# An antibody Fv against the ribonuclease P protein

A lysine rises from the beta sheet of our target, the ribonuclease P protein component from Bacteroidota, carrying a positive charge into largely hydrophobic company. Our binder, an antibody Fv, sits over that lysine and reaches the helices on either side. Every structure and binding outcome here is a computed estimate, and none has been measured.

The target: MCVKVKNYLYQSNYSTKVPAKFNKQERLCSKKQIDLLFQKGSSTIAFPLKLIYMETELAYVKPCQAMFVVPKRSFKKAHDRNKLKRRMREAYRLNKNALYEALNLKNKKIILSFLFVGKKAEEYKEIETAIILQLKKIEVALKPVK

The starting Fv: VH: QVQLKQSDAELVKPGASVKISCKASGYTSTLAVMHWVKQKPEQGLDWIGYIIMEPNHIKYNEKFKDKVTLTADKSSSTASMHLNSLTSEDSAVYFCKREFATEQYWGQGTTLTVSS VL: DILMTQSHKFMSTSVGDRVSITCKASQDVWKFVAWYQQKPGRSPKVLIYSASNRYTGVPDRFTGSGSGTDFTLTISNVQSEDLTDYFCQQDFSLPLTFGVGTKLELK

The two are predicted to dock like this:
Amino acid sequence: MCVKVKNYLYQSNYSTKVPAKFNKQERLCSKKQIDLLFQKGSSTIAFPLKLIYMETELAYVKPCQAMFVVPKRSFKKAHDRNKLKRRMREAYRLNKNALYEALNLKNKKIILSFLFVGKKAEEYKEIETAIILQLKKIEVALKPVK
Amino acid sequence: QVQLKQSDAELVKPGASVKISCKASGYTSTLAVMHWVKQKPEQGLDWIGYIIMEPNHIKYNEKFKDKVTLTADKSSSTASMHLNSLTSEDSAVYFCKREFATEQYWGQGTTLTVSS
Amino acid sequence: DILMTQSHKFMSTSVGDRVSITCKASQDVWKFVAWYQQKPGRSPKVLIYSASNRYTGVPDRFTGSGSGTDFTLTISNVQSEDLTDYFCQQDFSLPLTFGVGTKLELK
Repeated sequence: MCVKVKNYLYQSNYSTKVPAKFNKQERLCSKKQIDLLFQKGSSTIAFPLKLIYMETELAYVKPCQAMFVVPKRSFKKAHDRNKLKRRMREAYRLNKNALYEALNLKNKKIILSFLFVGKKAEEYKEIETAIILQLKKIEVALKPVK
Repeated sequence: QVQLKQSDAELVKPGASVKISCKASGYTSTLAVMHWVKQKPEQGLDWIGYIIMEPNHIKYNEKFKDKVTLTADKSSSTASMHLNSLTSEDSAVYFCKREFATEQYWGQGTTLTVSS
Repeated sequence: DILMTQSHKFMSTSVGDRVSITCKASQDVWKFVAWYQQKPGRSPKVLIYSASNRYTGVPDRFTGSGSGTDFTLTISNVQSEDLTDYFCQQDFSLPLTFGVGTKLELK
């Protein structure tokens, strides 16, 4: 569920290993950008997920916005879809930082959609493996170097 | 520039096994998806499965899971398809197809003829 | 399995004409359809990916459209080299599936 929220930056002066977070501003919610992503984005598969992605301009400081989609046709009950979405978001949250670092180094911003294309609910480990692979594909695809 | 070179045509007897290889040259990525596709004469294309070399992620079309084994050797950038217990129904042209990001490349095809 | 139906196995046209080849998916595949051209004895060549994006080097006369279940490949100003086979394919769900093809012939 997308929520419109104003975030006010809060500064901490203590150096910590911050736990992975997935803030509302990291969620892809712009209808215009979502439409463009599905129209023009590049796609790749690592079953049970299809990833659609594209470079774009983002107003926020973070280099990436992501959305997670489970088609109604595949899973009729909202509870089942929400459970799968939570698993995808959690796997993304825990594994996104290497991609963020690569994007920042290259001064690039992207939008992503993870689309569940499996016919049955998959276990968290299968979803996490696909997420990790998909994120690495983007990281490598962001070359060239110079 | 990526090029895919498939192994030569095969003429084999029923009951035998065969290995069809697909070697990628040029820039190689172990994260690319290597698909395999079967085409019988005057028929459509059947998707067999795919392999991603690292982390060795493999998916099969259910109708081929007992016929085909997909493997990859990342040191040689070669994907291979092993077909077992060959019958005349396995006679076809087999293609490999590599996709990564927006890039898509096809091998030239390998003709397999199973003849008694 | 998602069935991809091309309703016409053969279509007749003339050089210079505009022709539309259709493909219908048995269920929603969003925009995840590709179109291929295949000449006899050759491997398929991708023309369109994600329903409407031309692959690098594909002439402007090839246009893809559609989403959901109904997809169209349109060839404007047909050239003699375009008189060959065309396949749609869904890459939404496994197993990936292809249409049986439409052969474009000279009228």

Numbering runs sequentially along each chain and follows no antibody scheme. Binder residues are marked VH or VL, and unmarked residues belong to the target. Each step mutates the parent sequence, meaning the best design so far, and is compared with it.

At the start, VL D91 forms a salt bridge with that lysine, K50, while VL W30, VL F32 and VL F92 gather around L115. VH Y50 meets the strand at I45, and other VH residues follow the helix from L133 to A141.

## The sheet and its flanking helices

Does VH F100L/VL N53Q/VL F92L make this binder stickier? No, it is predicted to be far less sticky. In the parent sequence, VH F100 rests on V140 and A141, VL N53 hydrogen-bonds to the Q39 backbone, and VL F92 covers L115 and V117. The variant cannot be placed reliably on the target, so its contacts are unknown. Trading two rings for leucines may give up hydrophobic surface, but we cannot blame any one mutation.

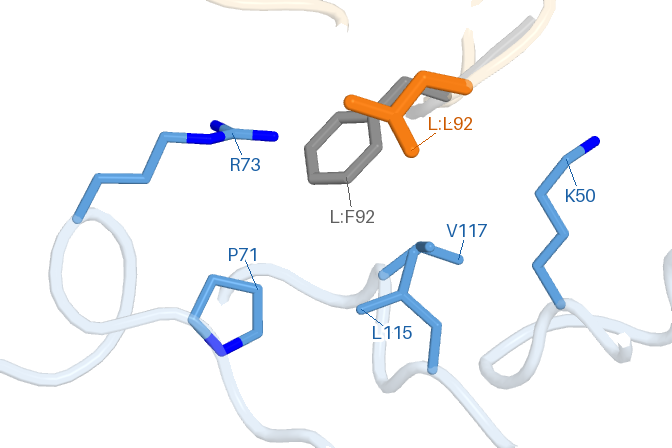
VL F92L is shown near L115 and V117, with the old side chain gray, the new one orange and target residues blue. Throughout, dashed lines are the polar contacts of just the one model drawn; only those that persist from model to model count as bonds in the text.

Can we order VH Y50R/VL F32M/VL L94W without worrying about losing binding? No, predicted binding drops steeply. VH Y50 normally lies against I45 and hydrogen-bonds to the F47 backbone, VL L94 touches both those residues, and VL F32 sits on K50, I52 and L115. No dependable model of the new complex emerges. A new charge and two changes of shape may be more than these mostly nonpolar contacts can accommodate.

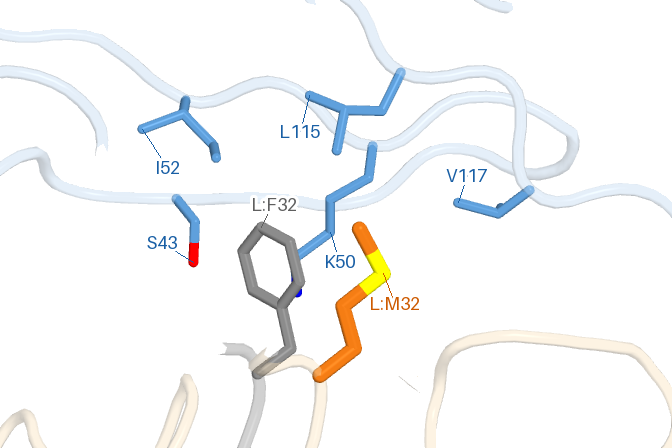
VL F32M is shown with K50, I52 and L115.

Assuming VH L31R were built, would it beat the parent sequence? Probably not; it is predicted to fall far short. Leucine spans K136, K137 and V140, whereas arginine keeps only K136. New hydrogen bonds from VL K31 and VL S52 to Q39 do not make up the difference. Remember that a lysine has a hydrocarbon stem and a charged tip. Leucine can lie along the stem, while arginine is plausibly repelled by the tip.

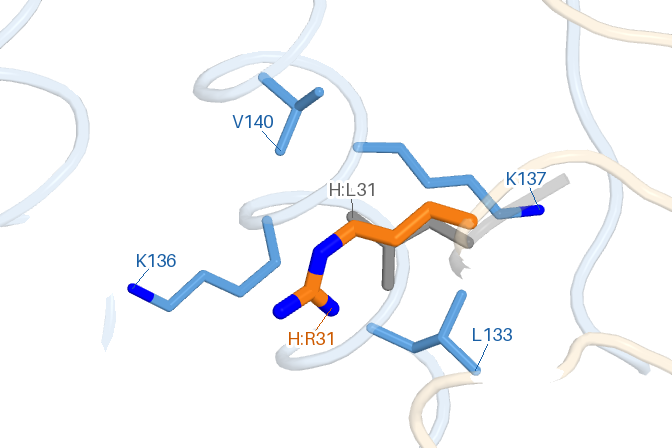
VH L31R is shown beside K136, K137 and V140.

Does VL N53G improve complementarity at the interface? No, modelled binding worsens. This CDR-L2 asparagine hydrogen-bonds to the Q39 backbone, and glycine, having no side chain, only grazes Q39. VL F32 gains a contact with F38, but the lost bond probably matters more.

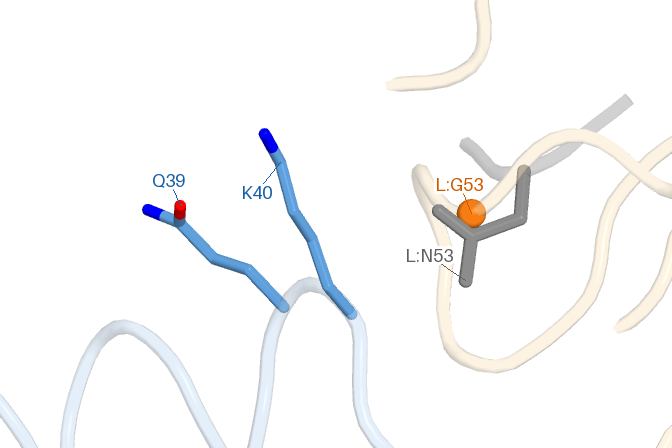
VL N53G is shown with Q39 and K40.

Does VH Y27L/VH I52V/VL F32T strengthen or weaken the complex? It weakens the predicted complex greatly. Beforehand, VH Y27 hardly reaches V140, VH I52 leans on L133, and VL F32 covers K50, I52 and L115. Afterward, the binding arrangement is too uncertain to read. A small, polar threonine seems a poor substitute for the ring, although the other mutations may contribute.

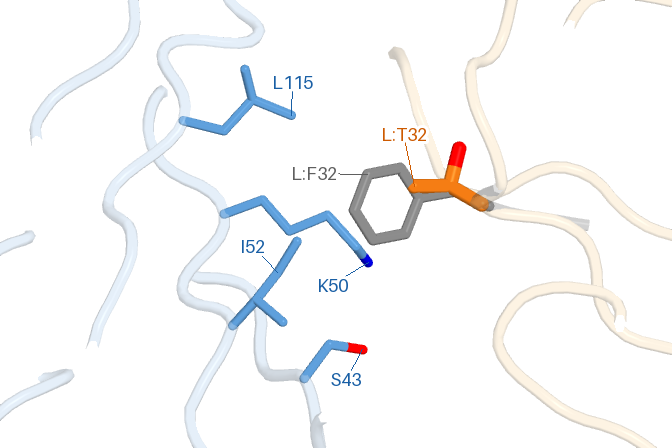
VL F32T is shown against K50, I52 and L115.

Does VH E54G/VL F32Y/VL S52Y make the Fv stickier? No, it is computed to be much less sticky, again without a trustworthy structure. In the parent sequence, VH E54 only brushes L133 and VL S52 has no lasting contact, so VL F32 is the one closely engaged residue. Its site might lack room for a hydroxyl. Equally, glycine might loosen CDR-H2, or the bulky addition to CDR-L2 might interfere.

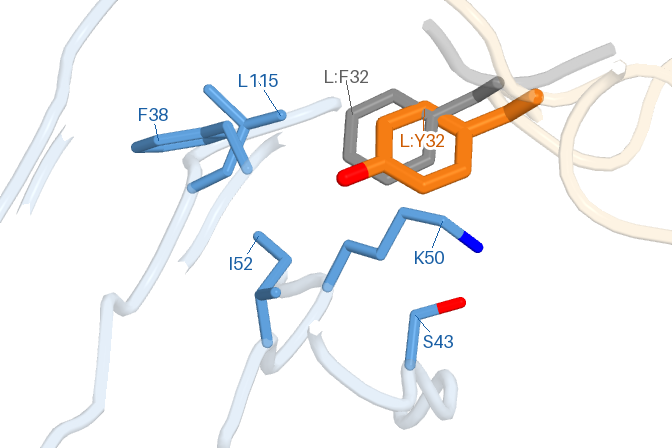
VL F32Y is shown among F38, K50, I52 and L115.

## Between the I45 strand and the L133 helix

Is VH I52V safe to order if we want to keep binding? No, binding is expected to drop. Valine is one carbon smaller than isoleucine but still meets L133, and VL S93 gains a hydrogen bond to the V117 backbone. These contacts do not explain the loss.

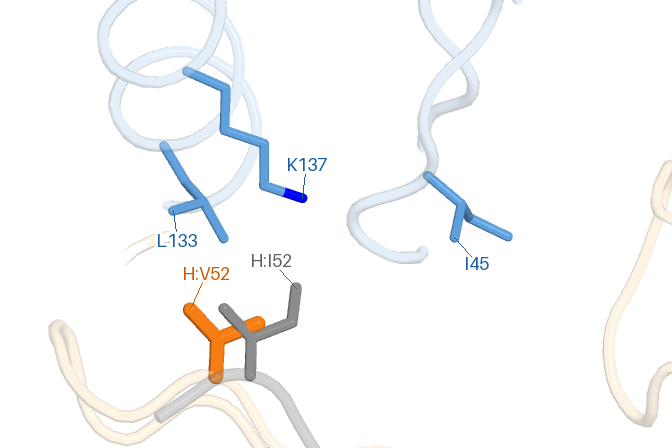
VH I52V is shown with I45, L133 and K137.

If we built VH H57Y/VH T102V/VL L94P, would it outbind the parent sequence? Probably not; the prediction puts it far behind. VH Y57 keeps the histidine's contact with L133 and adds A46 and a hydrogen bond to the F47 backbone. VH V102 settles onto S42, which threonine only skimmed, VL P94 retains I45 and F47, and VL S93 bonds to the V117 backbone. The visible cost is that VH I52 leaves L133, which hardly accounts for so large a fall. Proline might strain CDR-L3, but that is a guess. Notice that added contacts need not mean better predicted binding.

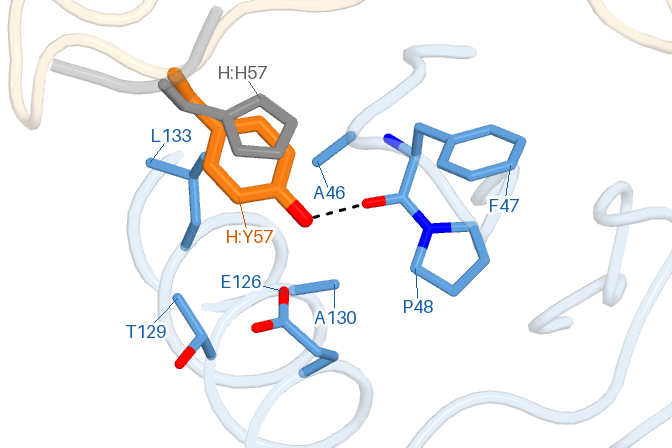
VH H57Y is shown near A46, F47 and L133.

Does VH V33E make the two surfaces more complementary? Yes, predicted binding improves. Valine sits almost out of reach of T44, I45 and K137. The longer glutamate hydrogen-bonds to T44 and the I45 backbone, lies against I45, and forms a salt bridge with K137. Linking strand to helix in this way apparently outweighs two losses elsewhere, the salt bridge from VL D1 to K119 and the contact of VL F92 with V117. VH E33 joins the parent sequence.

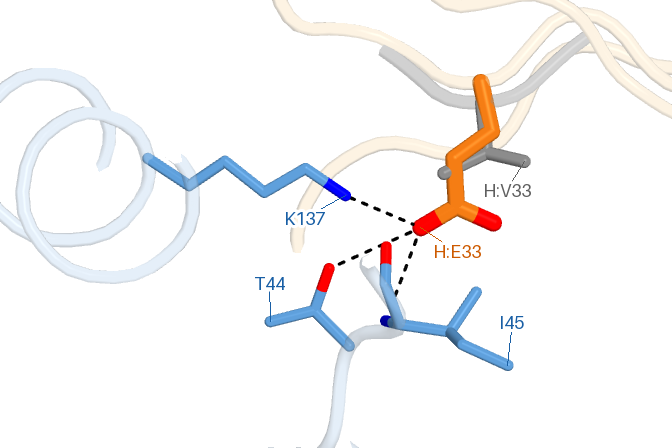
VH V33E is shown with T44, I45 and K137.

Does VH Y50N strengthen this new complex or weaken it? It weakens it sharply in the model. Tyrosine both covers I45 and hydrogen-bonds to the F47 backbone, whereas asparagine makes only a glancing contact with I45. Asparagine can form hydrogen bonds too, so the likely shortcomings are its reach and its lack of a broad nonpolar face.

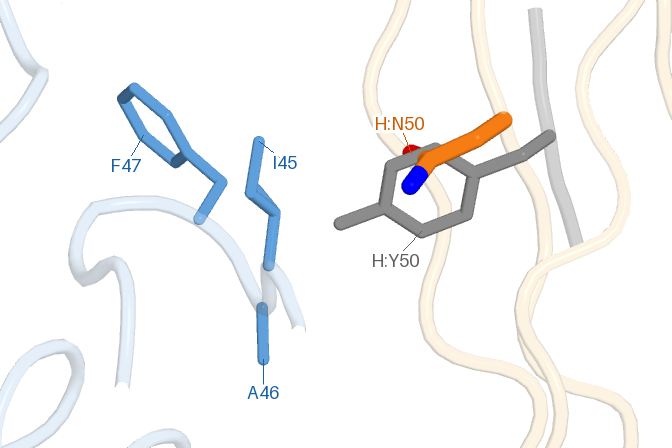
VH Y50N is shown alongside I45, A46 and F47.

Does VH L31Q give us a stickier binder? No, we expect a far less sticky one. Glutamine keeps the leucine's contacts with K136 and K137 but loses V140, and the return of VL F92 to V117 does not compensate. Think back to arginine at this position. Glutamine is neutral, so charge repulsion cannot explain both results. Both polar replacements give up V140, which suggests that hydrophobic contact matters here.

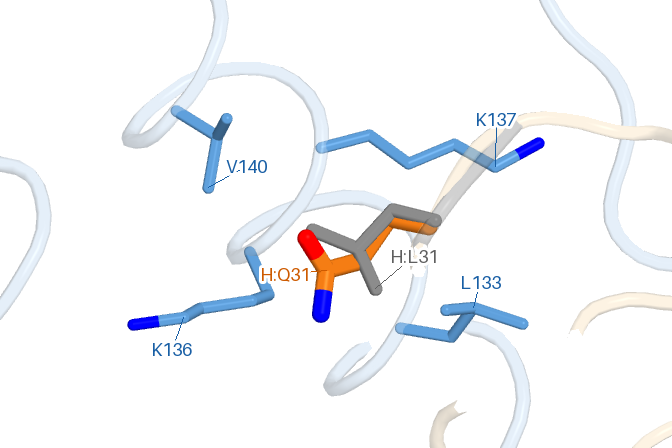
VH L31Q is shown beside K136, K137 and V140.

## Around the VL loops

Could we order VH Y50R/VH T102V/VL L94R with no fear for binding? No, computed binding falls a long way. In the parent sequence, VH Y50 engages I45 and the F47 backbone, VL L94 rests on F47, and VH T102 scarcely meets S42. The variant yields no reliable placement. Two arginines near one hydrophobic patch, on a target rich in positive charge, look unfavorable, though this step isolates neither.

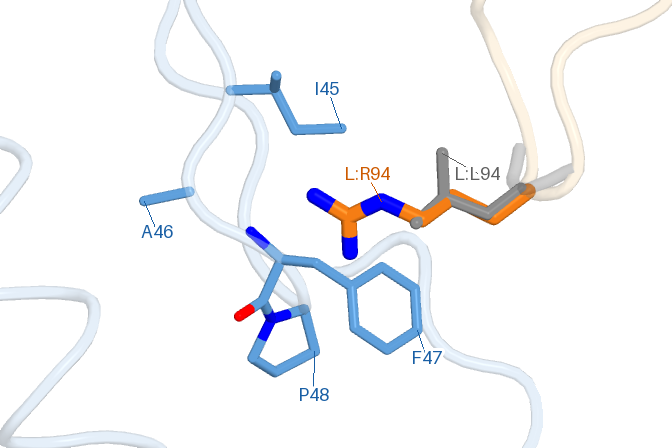
VL L94R is shown near I45 and F47, with the variant laid onto the earlier design's pose.

Suppose VL K31N/VL N53R/VL F92Y were built: would it beat the parent sequence? Most likely yes, by the prediction. VL K31, by now only brushing F38 and Q39, becomes an asparagine that hydrogen-bonds to the F38 backbone. VL R53 exchanges the old bond to the Q39 backbone for bonds to the backbones of K40 and G41, and lies along K40. VL Y92 holds L115 and regains V117. Elsewhere, VL S93 bonds to the V117 backbone, while VH E33 loses its bond to the I45 backbone.

The end of a helix often exposes backbone carbonyls, which may be why donors such as asparagine and arginine suit this spot. We cannot divide the credit, and all three mutations enter the parent sequence.

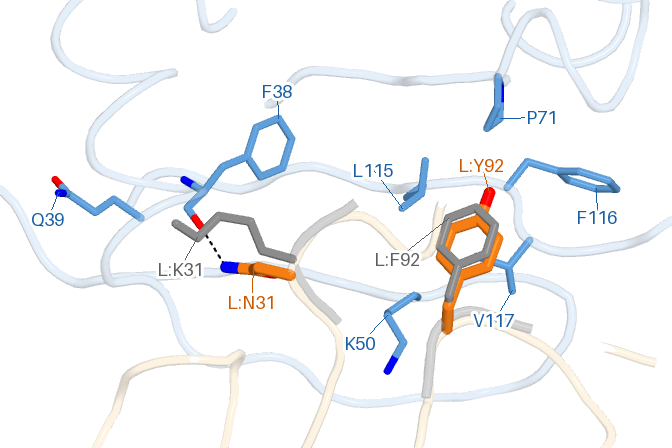
VL F92Y and VL K31N are shown with F38, Q39, L115 and V117.

## The VH loops along the helix

Does VH I52V improve complementarity in this background? No, predicted binding is about unchanged, and the parent sequence keeps isoleucine. Either side chain contacts L133. The same mutation was harmful earlier, so its cost seems to depend on the rest of the interface, in a way the contacts do not reveal.

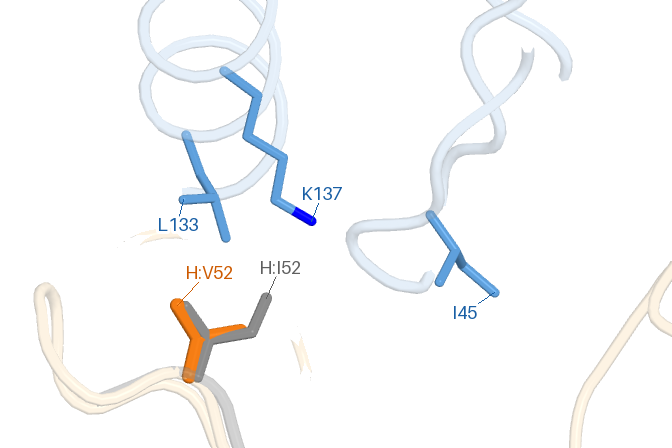
VH I52V is shown again with I45, L133 and K137.

Does VH A101F strengthen or weaken the complex? It strengthens the modelled complex. This CDR-H3 alanine only just reaches S43 and Y53. Phenylalanine contacts S42, S43, T44, L51 and Y53 on the sheet, along with K137, I138 and A141 on the helix. The natural inference is that the ring fills a pocket between the two that a methyl group leaves mostly empty. We carry VH F101 forward.

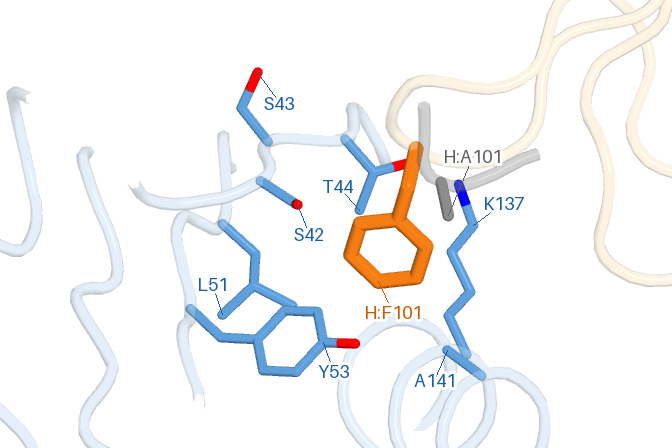
VH A101F is shown among S43, L51, Y53, K137 and A141.

Does VH L31W/VH E33Y/VH F100E make the binder stickier? No, it is predicted to be far less sticky. VH W31 keeps K136 and V140 but loses K137. VH Y33 touches I45 and K137 and bonds to the I45 backbone, but gives up the salt bridge and the T44 hydrogen bond. VH E100 only grazes K137, where phenylalanine covered K137, V140 and A141.

The changes also spread. VH Y50 loses its hold on I45 and F47, and VH K59 leaves F47. In return, VL D91 regains a salt bridge with K50, VL S93 meets V117 and VL L94 meets I45. The VH losses probably dominate, though no single mutation can be blamed, and the parent sequence stands.

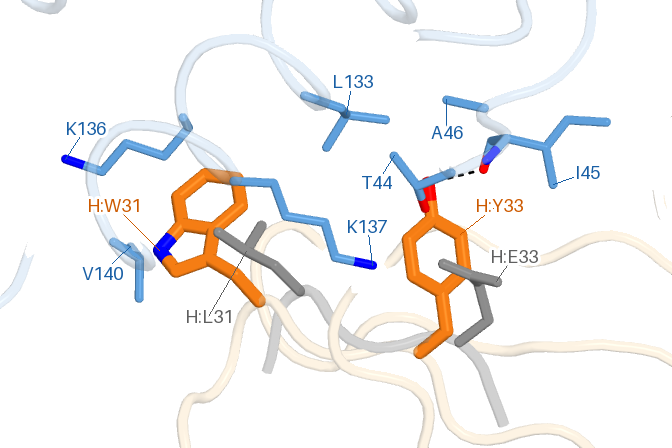
VH L31W and VH E33Y are shown with T44, I45, K136, K137 and V140.

## The whole interface

The best design carries VH V33E/VH A101F/VL K31N/VL N53R/VL F92Y. It is predicted to bind far better than the starting Fv, and its interface is modelled with confidence.

Its sequence: VH: QVQLKQSDAELVKPGASVKISCKASGYTSTLAEMHWVKQKPEQGLDWIGYIIMEPNHIKYNEKFKDKVTLTADKSSSTASMHLNSLTSEDSAVYFCKREFFTEQYWGQGTTLTVSS VL: DILMTQSHKFMSTSVGDRVSITCKASQDVWNFVAWYQQKPGRSPKVLIYSASRRYTGVPDRFTGSGSGTDFTLTISNVQSEDLTDYFCQQDYSLPLTFGVGTKLELK

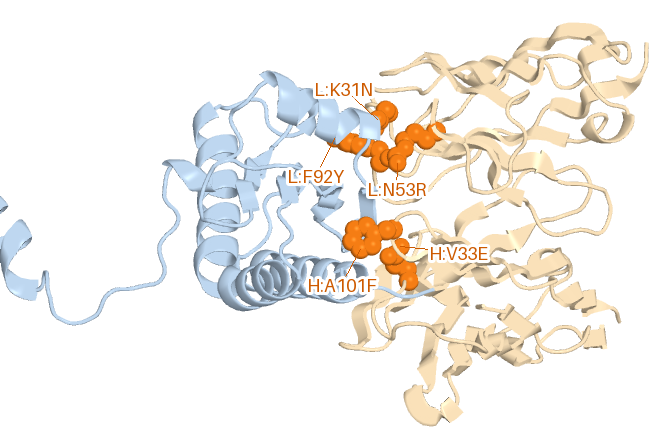
The final complex is shown with the target pale blue, the binder pale orange and the side chains that differ from the start as orange spheres.

So what does this target want from a binder? Between sheet and helix, the predictions favor a glutamate at VH 33 to reach T44 and K137, and an aromatic ring at VH 101 to fill the space by L51, Y53 and I138. They also favor leucine at VH 31, against V140 and the neighboring lysines, and tyrosine at VH 50, against I45 and the F47 backbone. Single mutations support each of these choices. At VH 52, valine at best matches isoleucine.

Other preferences rest mainly on grouped mutations and modelled contacts, so hold them more loosely. The favored design surrounds L115 with the aromatics VL W30, VL F32 and VL Y92, and keeps VH F100 and VL L94 on hydrophobic partners. It also offers hydrogen bonds from VL 31 and VL 53 to the target backbone between F38 and G41.

The predictions argue against polar residues at VH 31, a short side chain at VH 50 and glycine at VL 53. Every combination that replaces VL F32, VL L94 or VH F100 also fares badly. Finally, judge a charge by its neighbors: on this lysine-rich target, both an acid and an arginine appear in the favored design, each where the model gives it specific partners.